# A helical minibinder against a DUF4154 protein

The target was a DUF4154 domain-containing protein from Lebetimonas natsushimae. Its binding site combined helical surfaces with neighbouring strands and loops, mixing hydrophobic side chains with several lysines. All structures here were modelled, so every effect on binding is a prediction rather than a measurement.

Target sequence: MVMKKVFLFFIFIFLYANSNFENNIDNEVLLIEAKLYPKILYLVNENEKKDNIKVAILINKNTKKIGKKLKKLINDKKIKVDLINKINLKYDAYIFTTKKINNKDLKLLLINKKVIFTVFPNRIENAMFSIYIGPKIYPYINPKLLNKAEVKFNPILLKVGKIYEK

Starting binder, 69 residues: SSDSDSEESEEEREYRRNIRIMLRVIDRVEAESEESSDSDLSESSKEELEFVRILKEAEEEYKKARKKQ

Folding the sequences together gives this model.
């Protein structure tokens, strides 16, 4: 009887901790993304050399902390980063911090030829780019969405990246 | 089994090691690129070379780290 109550208490703590961990991403992964996403973006926009590239980080109330952290970590002279909680079209690129992406929002961004990143590699099906972390670390690329939005990019990305083929 | 726990720890250690390697390589390559900013290469060519160097140099360090295991 006492053993059952202690066991149920530990199950409850484990479930509570897992809920909190879903709202956090590894800080070192965010740092890699903050360093590499601007470089990927430069390879996407190589024919249009802009001095003021506008990037939006899409957040909700559960991911605001992740978004603020990512904004601080992105330190690039040519890139201006804003947090948004609702899609608008005034940005060149979008970084999703949410695991769910509204299909209407995704279609709107694709029709308007916007560049789409996600902080979650396992959500690459709803983005053009992420980071693949395995035996080595390299860009994760979804050519289906790149083609659908007619987004041009330096072909070196296909040589050095992992291709999502679903 | 205790081997299962050891394997998970080794995989987790390799994961963290590779992340730290990548971060260190990014910082090193960026610092070297700033020192050679007077190069004759186009801005587009410099960005491509920097990106490829980061990935290639990190891969070499992963290889070295695996050999020591």
């Amino acid at each position: 009887m006492v053993m059952k109550k202690v066991f149920l208490f530990f199950i409850f703590i484990f479930l509570y901790a897992n809920s909190n961990f879903e709202n956090n991403i590894d800080n070192e992964v965010l740092l890699i993304e903050a360093k590499l996403y601007p470089k990927i973006l430069y390879l996407v926009n190589e024919n249009e050399k802009k001095d003021n590239i506008k990037v939006a980080i899409l957040i909700n109330k559960n991911t605001k902390k992740i978004g603020k952290k990512l904004k601080k970590l992105i330190n690039d002279k040519k890139i201006k980063v804003d947090l948004i909680n609702k899609i608008n079209l005034k940005y060149d690129a979008y970084i999703f911090t949410t695991k769910k992406i509204n299909n209407k929002d995704l279609k709107l961004l694709l029709i308007n030829k916007k560049v789409i990143f996600t902080v979650f590699p396992n959500r690459i099906e709803n983005a053009m780019f992420s980071i693949y972390i395995g035996p080595k670390i390299y860009p994760y690329i979804n050519p289906k969405l790149l083609n659908k939005a007619e987004v041009k990019f330096n072909p070196i990305l296909l040589k050095v990246g992992k291709i999502y083929e679903k | 089994s205790s081997d299962s726990d050891s394997e998970e720890s080794e995989e987790e250690r390799e994961y963290r090691r590779n992340i730290r390697i990548m971060l260190r390589v990014i910082d090193r390559v960026e610092a070297e690129s700033e020192e050679s900013s007077d190069s004759d290469l186009s801005e587009s060519s410099k960005e491509e070379l920097e990106f490829v160097r980061i990935l290639k140099e990190a891969e070499e360090e992963y290889k070295k780290a695996r050999k020591k295991q």

The binder met the site with two helices. The first ran along target Glu28, Ile32 and Lys35, while the second lay against target Lys39, Leu43, Pro139 and Val160. Each mutant carried several swaps in the binder and was compared with the template, meaning the best design up to that point.

## The hydrophobic centre and target Lys39

The mutant p.Met22Val/p.Glu30Trp/p.Glu50Tyr gave a large predicted loss, with no reliable binding pose. In the template, Met22 packed against target Ile32 and Ile137, and both glutamates formed salt bridges with target Lys39. Valine has less reach than methionine, and neither aromatic residue carries a negative charge, so packing and charge pairing may both have suffered.

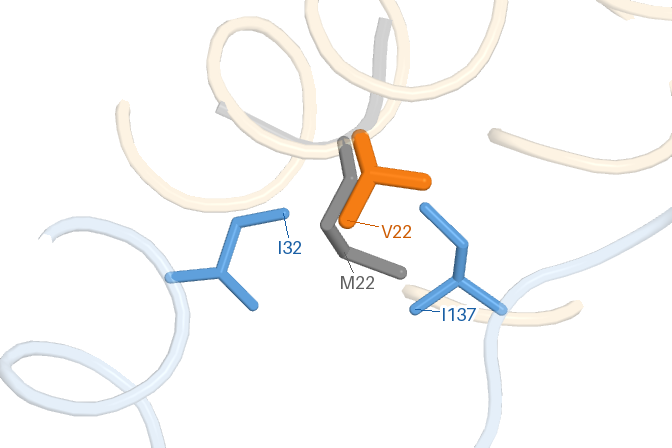
The p.Met22Val swap near target Ile32 and Ile137, with the old side chain gray, the new one orange and target residues blue. In every panel, a dashed line is a polar contact in that particular model; the text counts only contacts that most of the models share.

With p.Ile19Tyr/p.Glu30Gln/p.Phe51Tyr/p.Tyr62Gln, the modelled interface deteriorated sharply and could not be placed with confidence. Binder Phe51 had sat among target Ile40, Leu43, Pro139, Leu157 and Val160, where a tyrosine hydroxyl might find no partner. The other swaps added bulk beside target Ile32, removed a charge facing target Lys39 and took away the ring on target Lys136.

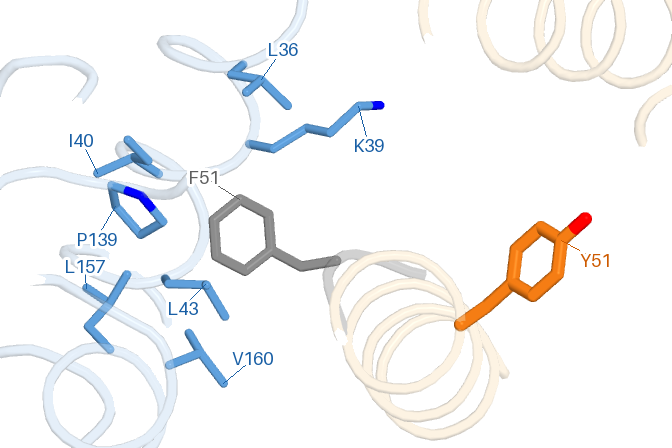
The p.Phe51Tyr swap, overlaid on the template's pose, among target Ile40, Leu43, Pro139, Leu157 and Val160.

The combination p.Met22Leu/p.Glu48Ile/p.Tyr62Ala was predicted to bind far more weakly, and its placement was uncertain. Binder Glu48 had hydrogen-bonded to target Asn154, which an isoleucine side chain cannot do. Leucine kept position 22 hydrophobic, while alanine removed the ring lying on target Lys136. Their separate effects could not be read from this mutant.

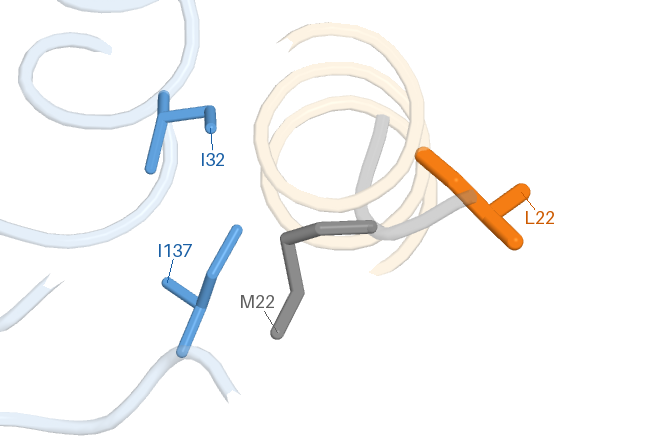
The p.Met22Leu swap, overlaid on the template's pose, beside target Ile32 and Ile137.

## The edges of the interface

A large predicted loss followed p.Asn18Met/p.Ser44Val/p.Glu50Ala. Binder Asn18 had hydrogen-bonded to the backbone of target Gly134 and Pro135, whereas methionine packed on target Lys136 and Ile137. Val44 leaned on target Glu48, and Ala50 lost the salt bridge to target Lys39. The added packing, and new salt bridges from binder Arg16, apparently did not repay the missing polar bonds.

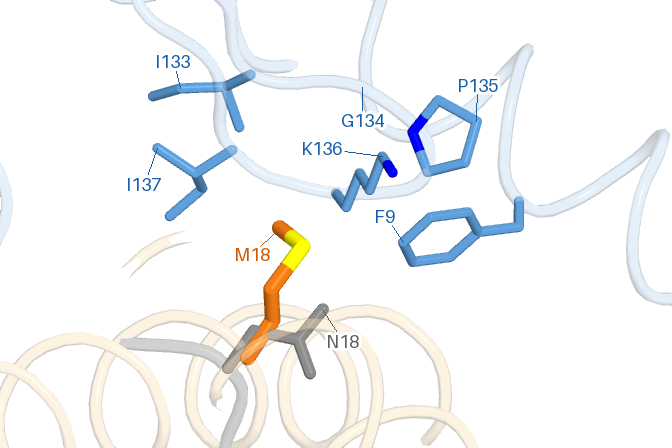
The p.Asn18Met swap beside target Gly134, Pro135, Lys136 and Ile137, with the old binder overlaid on the new pose.

For p.Ile19Val/p.Ser44Asp/p.Glu47Lys, predicted binding was essentially unchanged, and the template was kept. Binder Val19 still packed on target Glu28 and Ile32 and also met target Ile137. Asp44 only grazed the target, as serine had. Lys47 rested on target Tyr42 despite the reversed charge, suggesting that this contact relied on the side chain's carbon stem.

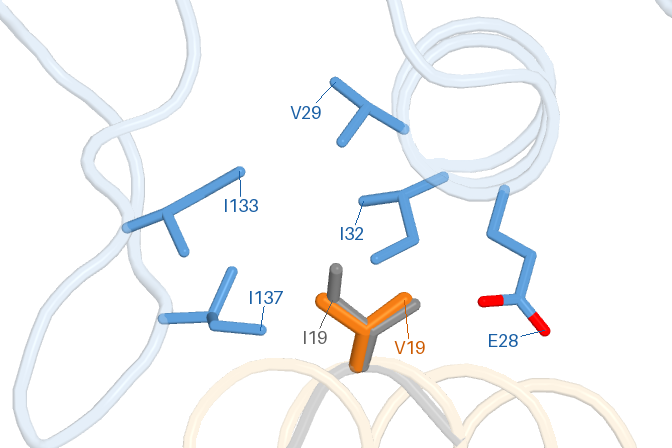
The p.Ile19Val swap near target Glu28, Ile32 and Ile137.

The modelled interface deteriorated severely with p.Glu30Phe/p.Glu43Arg/p.Glu48Gln/p.Phe51Leu, leaving no trustworthy pose. Binder Glu30 and Glu43 had paired with target Lys39 and Lys78, and neither replacement could form those salt bridges. Leucine may also have underfilled the pocket that held Phe51, although glutamine at 48 could in principle still bond to target Asn154.

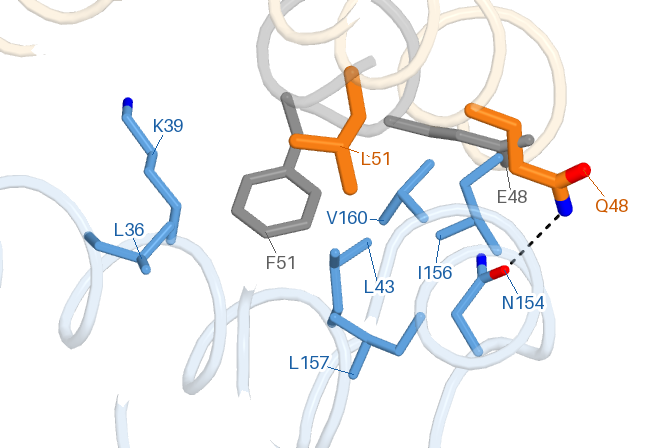
The p.Phe51Leu and p.Glu48Gln swaps near target Leu43, Asn154, Ile156, Leu157 and Val160.

The mutant p.Asn18Leu/p.Ser44His/p.Glu47Met/p.Glu50Trp was predicted to bind much more weakly. Binder His44 gained hydrogen bonds to the backbone of target Tyr42 and Glu46, Met47 spread onto target Lys39 and Leu43, and Trp50 packed on target Leu36 and Lys39. However, the backbone bonds from position 18 and the salt bridge from position 50 were gone, and binder Phe51 lost touch with target Leu157. Extra contact again seemed a poor substitute for specific pairing.

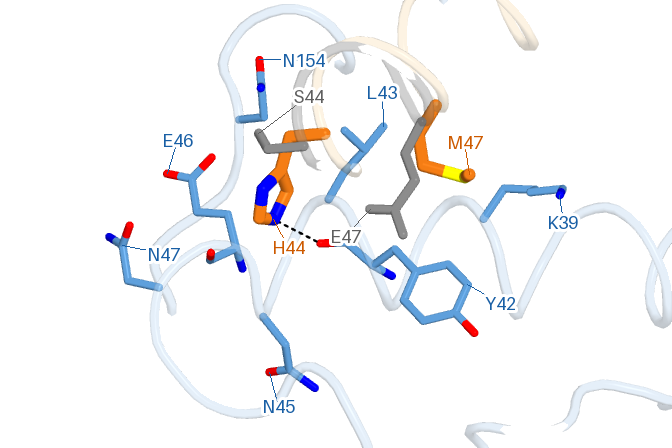
The p.Ser44His and p.Glu47Met swaps near target Lys39, Tyr42, Leu43 and Glu46.

## Target Asn154 and the surrounding lysines

The swaps p.Ile26Trp/p.Glu30Arg/p.Glu48Val/p.Glu50Asp produced a large predicted loss and no dependable pose. Binder Ile26 had fitted against target Lys35 and Leu36, where tryptophan may have been too bulky. Arg30 put a positive charge where an acid had faced target Lys39, Asp50 shortened the other acid there, and Val48 could not hydrogen-bond to target Asn154.

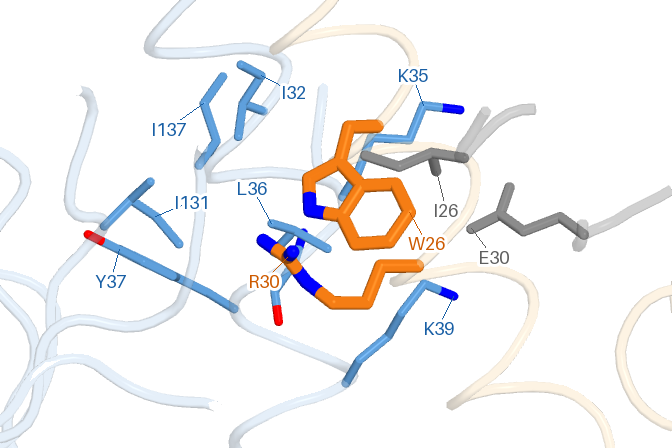
The p.Ile26Trp and p.Glu30Arg swaps, overlaid on the template's pose, near target Lys35, Leu36 and Lys39.

Predicted binding also fell steeply for p.Ser44His/p.Glu48Tyr/p.Glu59Trp, which found no convincing position on the target. Binder Ser44 had contributed little contact, but Glu48 had engaged target Asn154 and Ile156, and Glu59 had paired with target Lys136. Large rings at all three positions may have been hard to accommodate.

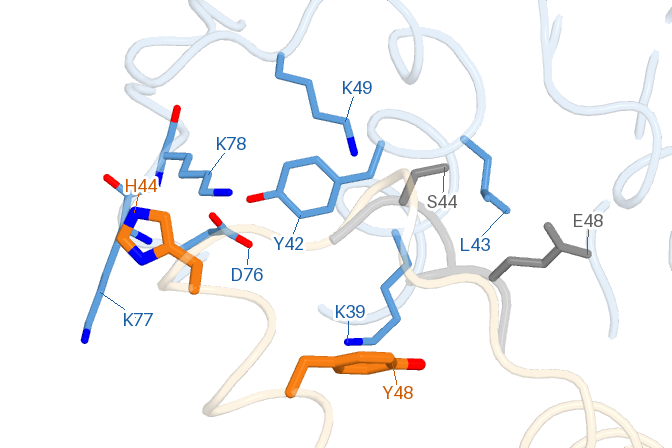
The p.Glu48Tyr and p.Ser44His swaps, overlaid on the template's pose, with target Tyr42, Leu43 and Lys78.

The mutant p.Asp27Asn/p.Glu47Leu/p.Glu48Asp gave a predicted loss, though a less drastic one. Binder Asn27 only brushed target Lys35, where aspartate had made a salt bridge, and Leu47 kept the contact with target Tyr42. Asp48 retained the bond to target Asn154 but left target Ile156 and sat near the like charge of target Glu46. Less favorable electrostatics was a plausible cause.

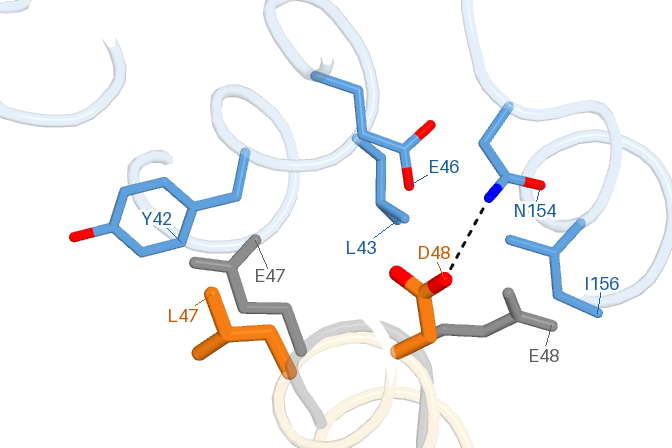
The p.Glu48Asp and p.Glu47Leu swaps near target Tyr42, Glu46, Asn154 and Ile156.

With p.Met22Leu/p.Glu48Thr/p.Lys64Ala, the modelled interface deteriorated greatly and the pose became unreliable. Binder Lys64 had made no lasting target contact, and leucine was a conservative choice beside target Ile32 and Ile137. Suspicion therefore fell on Thr48, which may have been too short to reach both target Asn154 and Ile156.

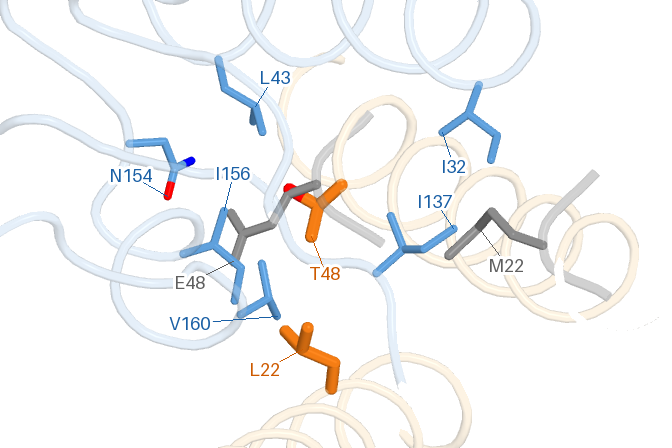
The p.Glu48Thr and p.Met22Leu swaps with target Ile32, Ile137, Asn154 and Ile156.

## The target strands and the adjoining helix

The mutant p.Ile19Thr/p.Glu30Asp/p.Glu47Arg/p.Leu55Phe gave a predicted gain and became the template, carrying all four swaps forward. Binder Phe55 kept leucine's contacts with target Tyr138, Pro139 and Val160 and extended to target Leu36 and Ile137. Thr19 hydrogen-bonded to target Glu28, Asp30 preserved the salt bridge to target Lys39, and Arg47 stayed on target Tyr42, albeit near the positive target Lys78. Fuller packing with charge pairing intact may explain the gain, but no swap was tested alone.

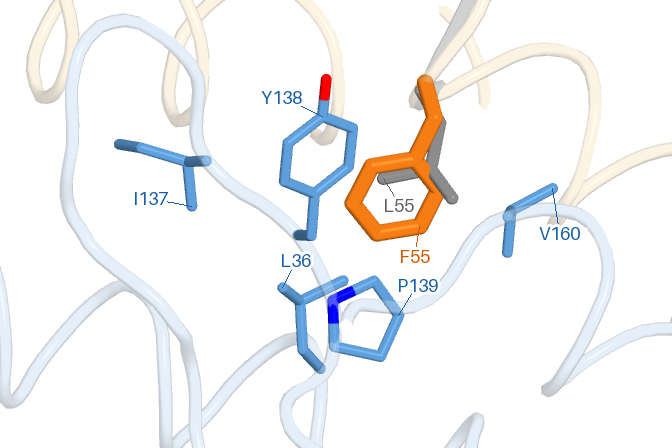
The p.Leu55Phe swap among target Leu36, Ile137, Tyr138, Pro139 and Val160.

Against this template, p.Ser4Glu/p.Met22Leu/p.Glu59Asn left the modelled interface about as good as before and was not adopted. Binder position 4 stayed clear of the target, and Leu22 reproduced methionine's packing on target Ile32 and Ile137. Asn59 gave up the salt bridge and only skimmed target Lys136, which suggested that this charge pair was dispensable.

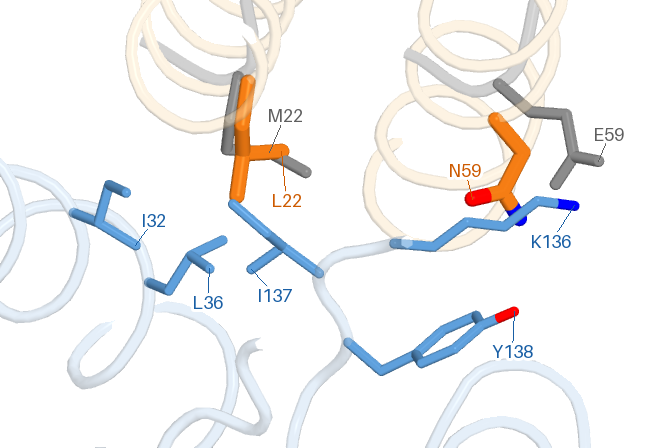
The p.Met22Leu and p.Glu59Asn swaps near target Ile32, Lys136, Ile137 and Tyr138.

The set p.Asp30Asn/p.Glu50Lys/p.Val52Leu/p.Phe55Met was predicted to bind far more weakly, and the binder shifted on the target. Both salt bridges to target Lys39 disappeared: Asn30 offered only a hydrogen bond, and Lys50 brought a like charge close. Leu52 still packed on target Ile156, but Met55 lost the ring's contacts with target Ile137 and Tyr138. Repulsion and thinner packing probably both contributed.

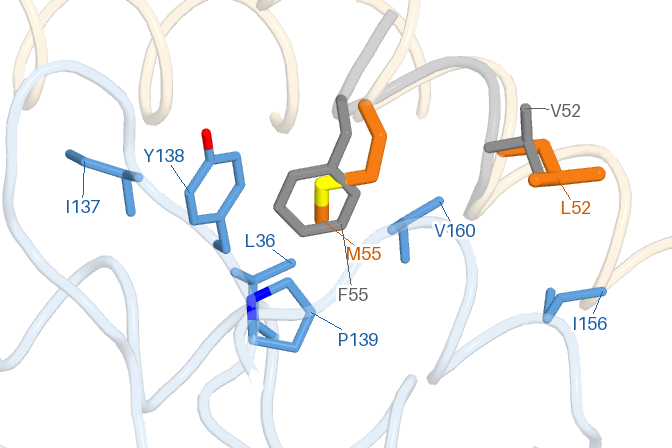
The p.Phe55Met and p.Val52Leu swaps near target Ile137, Tyr138, Pro139, Ile156 and Val160.

A large predicted loss came with p.Arg16Lys/p.Leu23His/p.Val52Met/p.Ile54Asp, for which no credible pose emerged. Binder Leu23 had nestled against target Leu31 and Ile32, and Ile54 had packed along target Lys39. Polar replacements likely suited these packing roles poorly, even an acid beside a lysine. Arg16 had scarcely reached the target, and Met52 remained hydrophobic.

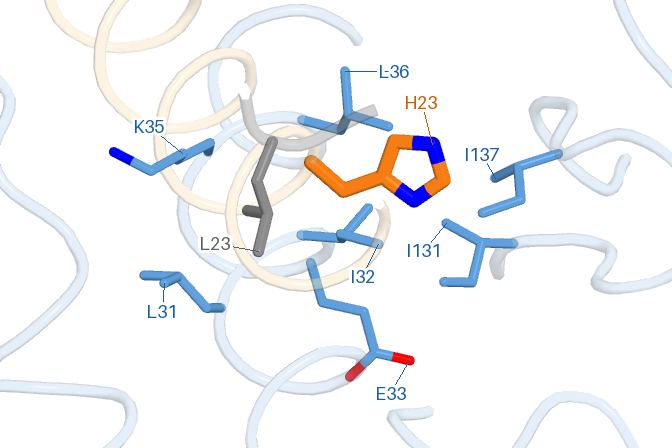
The p.Leu23His swap, overlaid on the template's pose, near target Leu31, Ile32 and Lys35.

For p.Leu23Asp/p.Asp27Leu/p.Glu48Leu/p.Glu59Lys, the modelled interface deteriorated markedly, again without a secure pose. Binder Asp23 put a charge at a position that had packed on target Leu31 and Ile32, Leu27 could not pair with target Lys35, and Lys59 risked repelling target Lys136. Glu48 made only glancing contacts in this template, so its swap was harder to interpret.

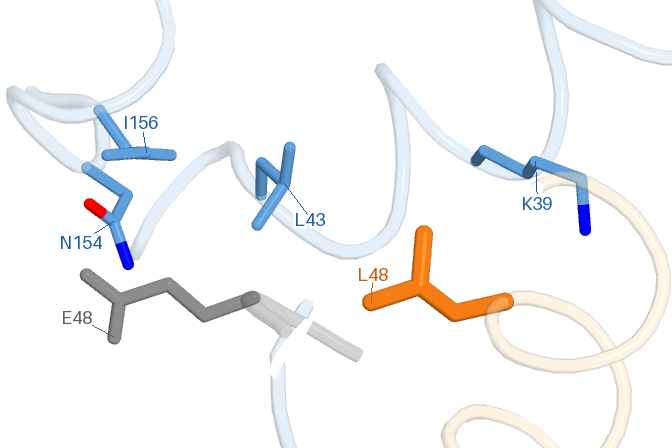
The p.Glu48Leu swap, overlaid on the template's pose, near target Leu43, Asn154 and Ile156.

The mutant p.Met22Leu/p.Glu59Asn/p.Tyr62Ala was predicted to bind more tightly and replaced the template. Binder Leu22 added target Ile133 to its packing. Ala62 gave up tyrosine's contact with target Lys136, while Asn59, lacking the old salt bridge, packed there and hydrogen-bonded to the backbone of target Ile137. Elsewhere, binder Glu14 met target Pro135, and Thr19 lost its hydrogen bond to target Glu28.

The swaps at 22 and 59 had been neutral alongside p.Ser4Glu, so removing the tyrosine may have let the binder settle closer to the strand. That benefit seemed to depend on context, since p.Tyr62Ala had also appeared in an earlier predicted loss.

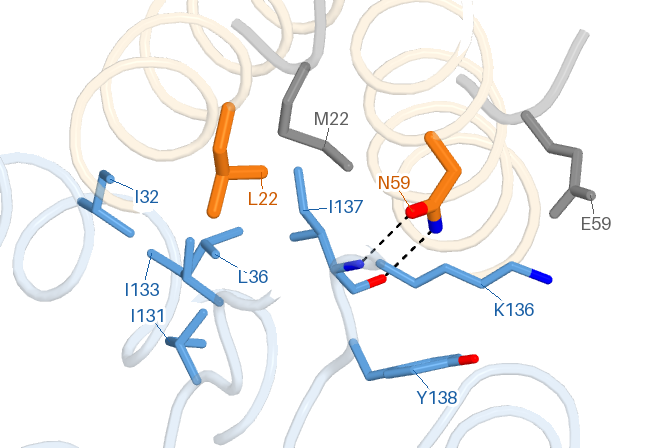
The p.Met22Leu and p.Glu59Asn swaps near target Ile32, Ile133, Lys136 and Ile137.

## The interface as a whole

That last mutant was the best design overall, with a confidently modelled interface and tighter predicted binding than the start. It carried p.Ile19Thr/p.Met22Leu/p.Glu30Asp/p.Glu47Arg/p.Leu55Phe/p.Glu59Asn/p.Tyr62Ala.

Final binder: SSDSDSEESEEEREYRRNTRILLRVIDRVDAESEESSDSDLSESSKRELEFVRIFKEANEEAKKARKKQ

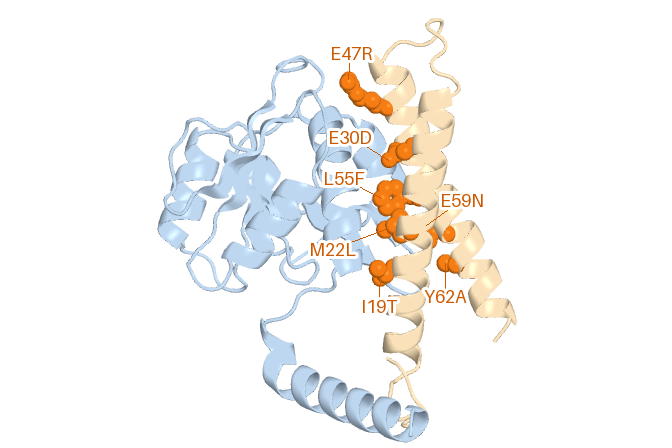
The final complex, with the target pale blue, the binder pale orange and side chains that differ from the start as orange spheres.

The predictions favored a hydrophobic centre on the binder: aliphatic residues at 22, 23, 26 and 54 along the target helix bearing Ile32 and Leu36, with phenylalanines at 51 and 55 around target Pro139. They also favored binder acids at 27, facing target Lys35, and at 30 and 50, facing target Lys39. Binder Asn18 and Asn59 supplied hydrogen bonds to the target backbone, with a small residue at 62. Binder Glu48 was best left beside target Asn154, since every mutant that replaced it gave a predicted loss. Position 47 tolerated either charge on a long side chain over target Tyr42.

Because swaps always came in groups, these preferences remained inferences. The predictions argued against neutralizing or reversing the acids around target Lys35 and Lys39, putting polar groups into the hydrophobic centre, and trading specific polar bonds for bulk at the rim.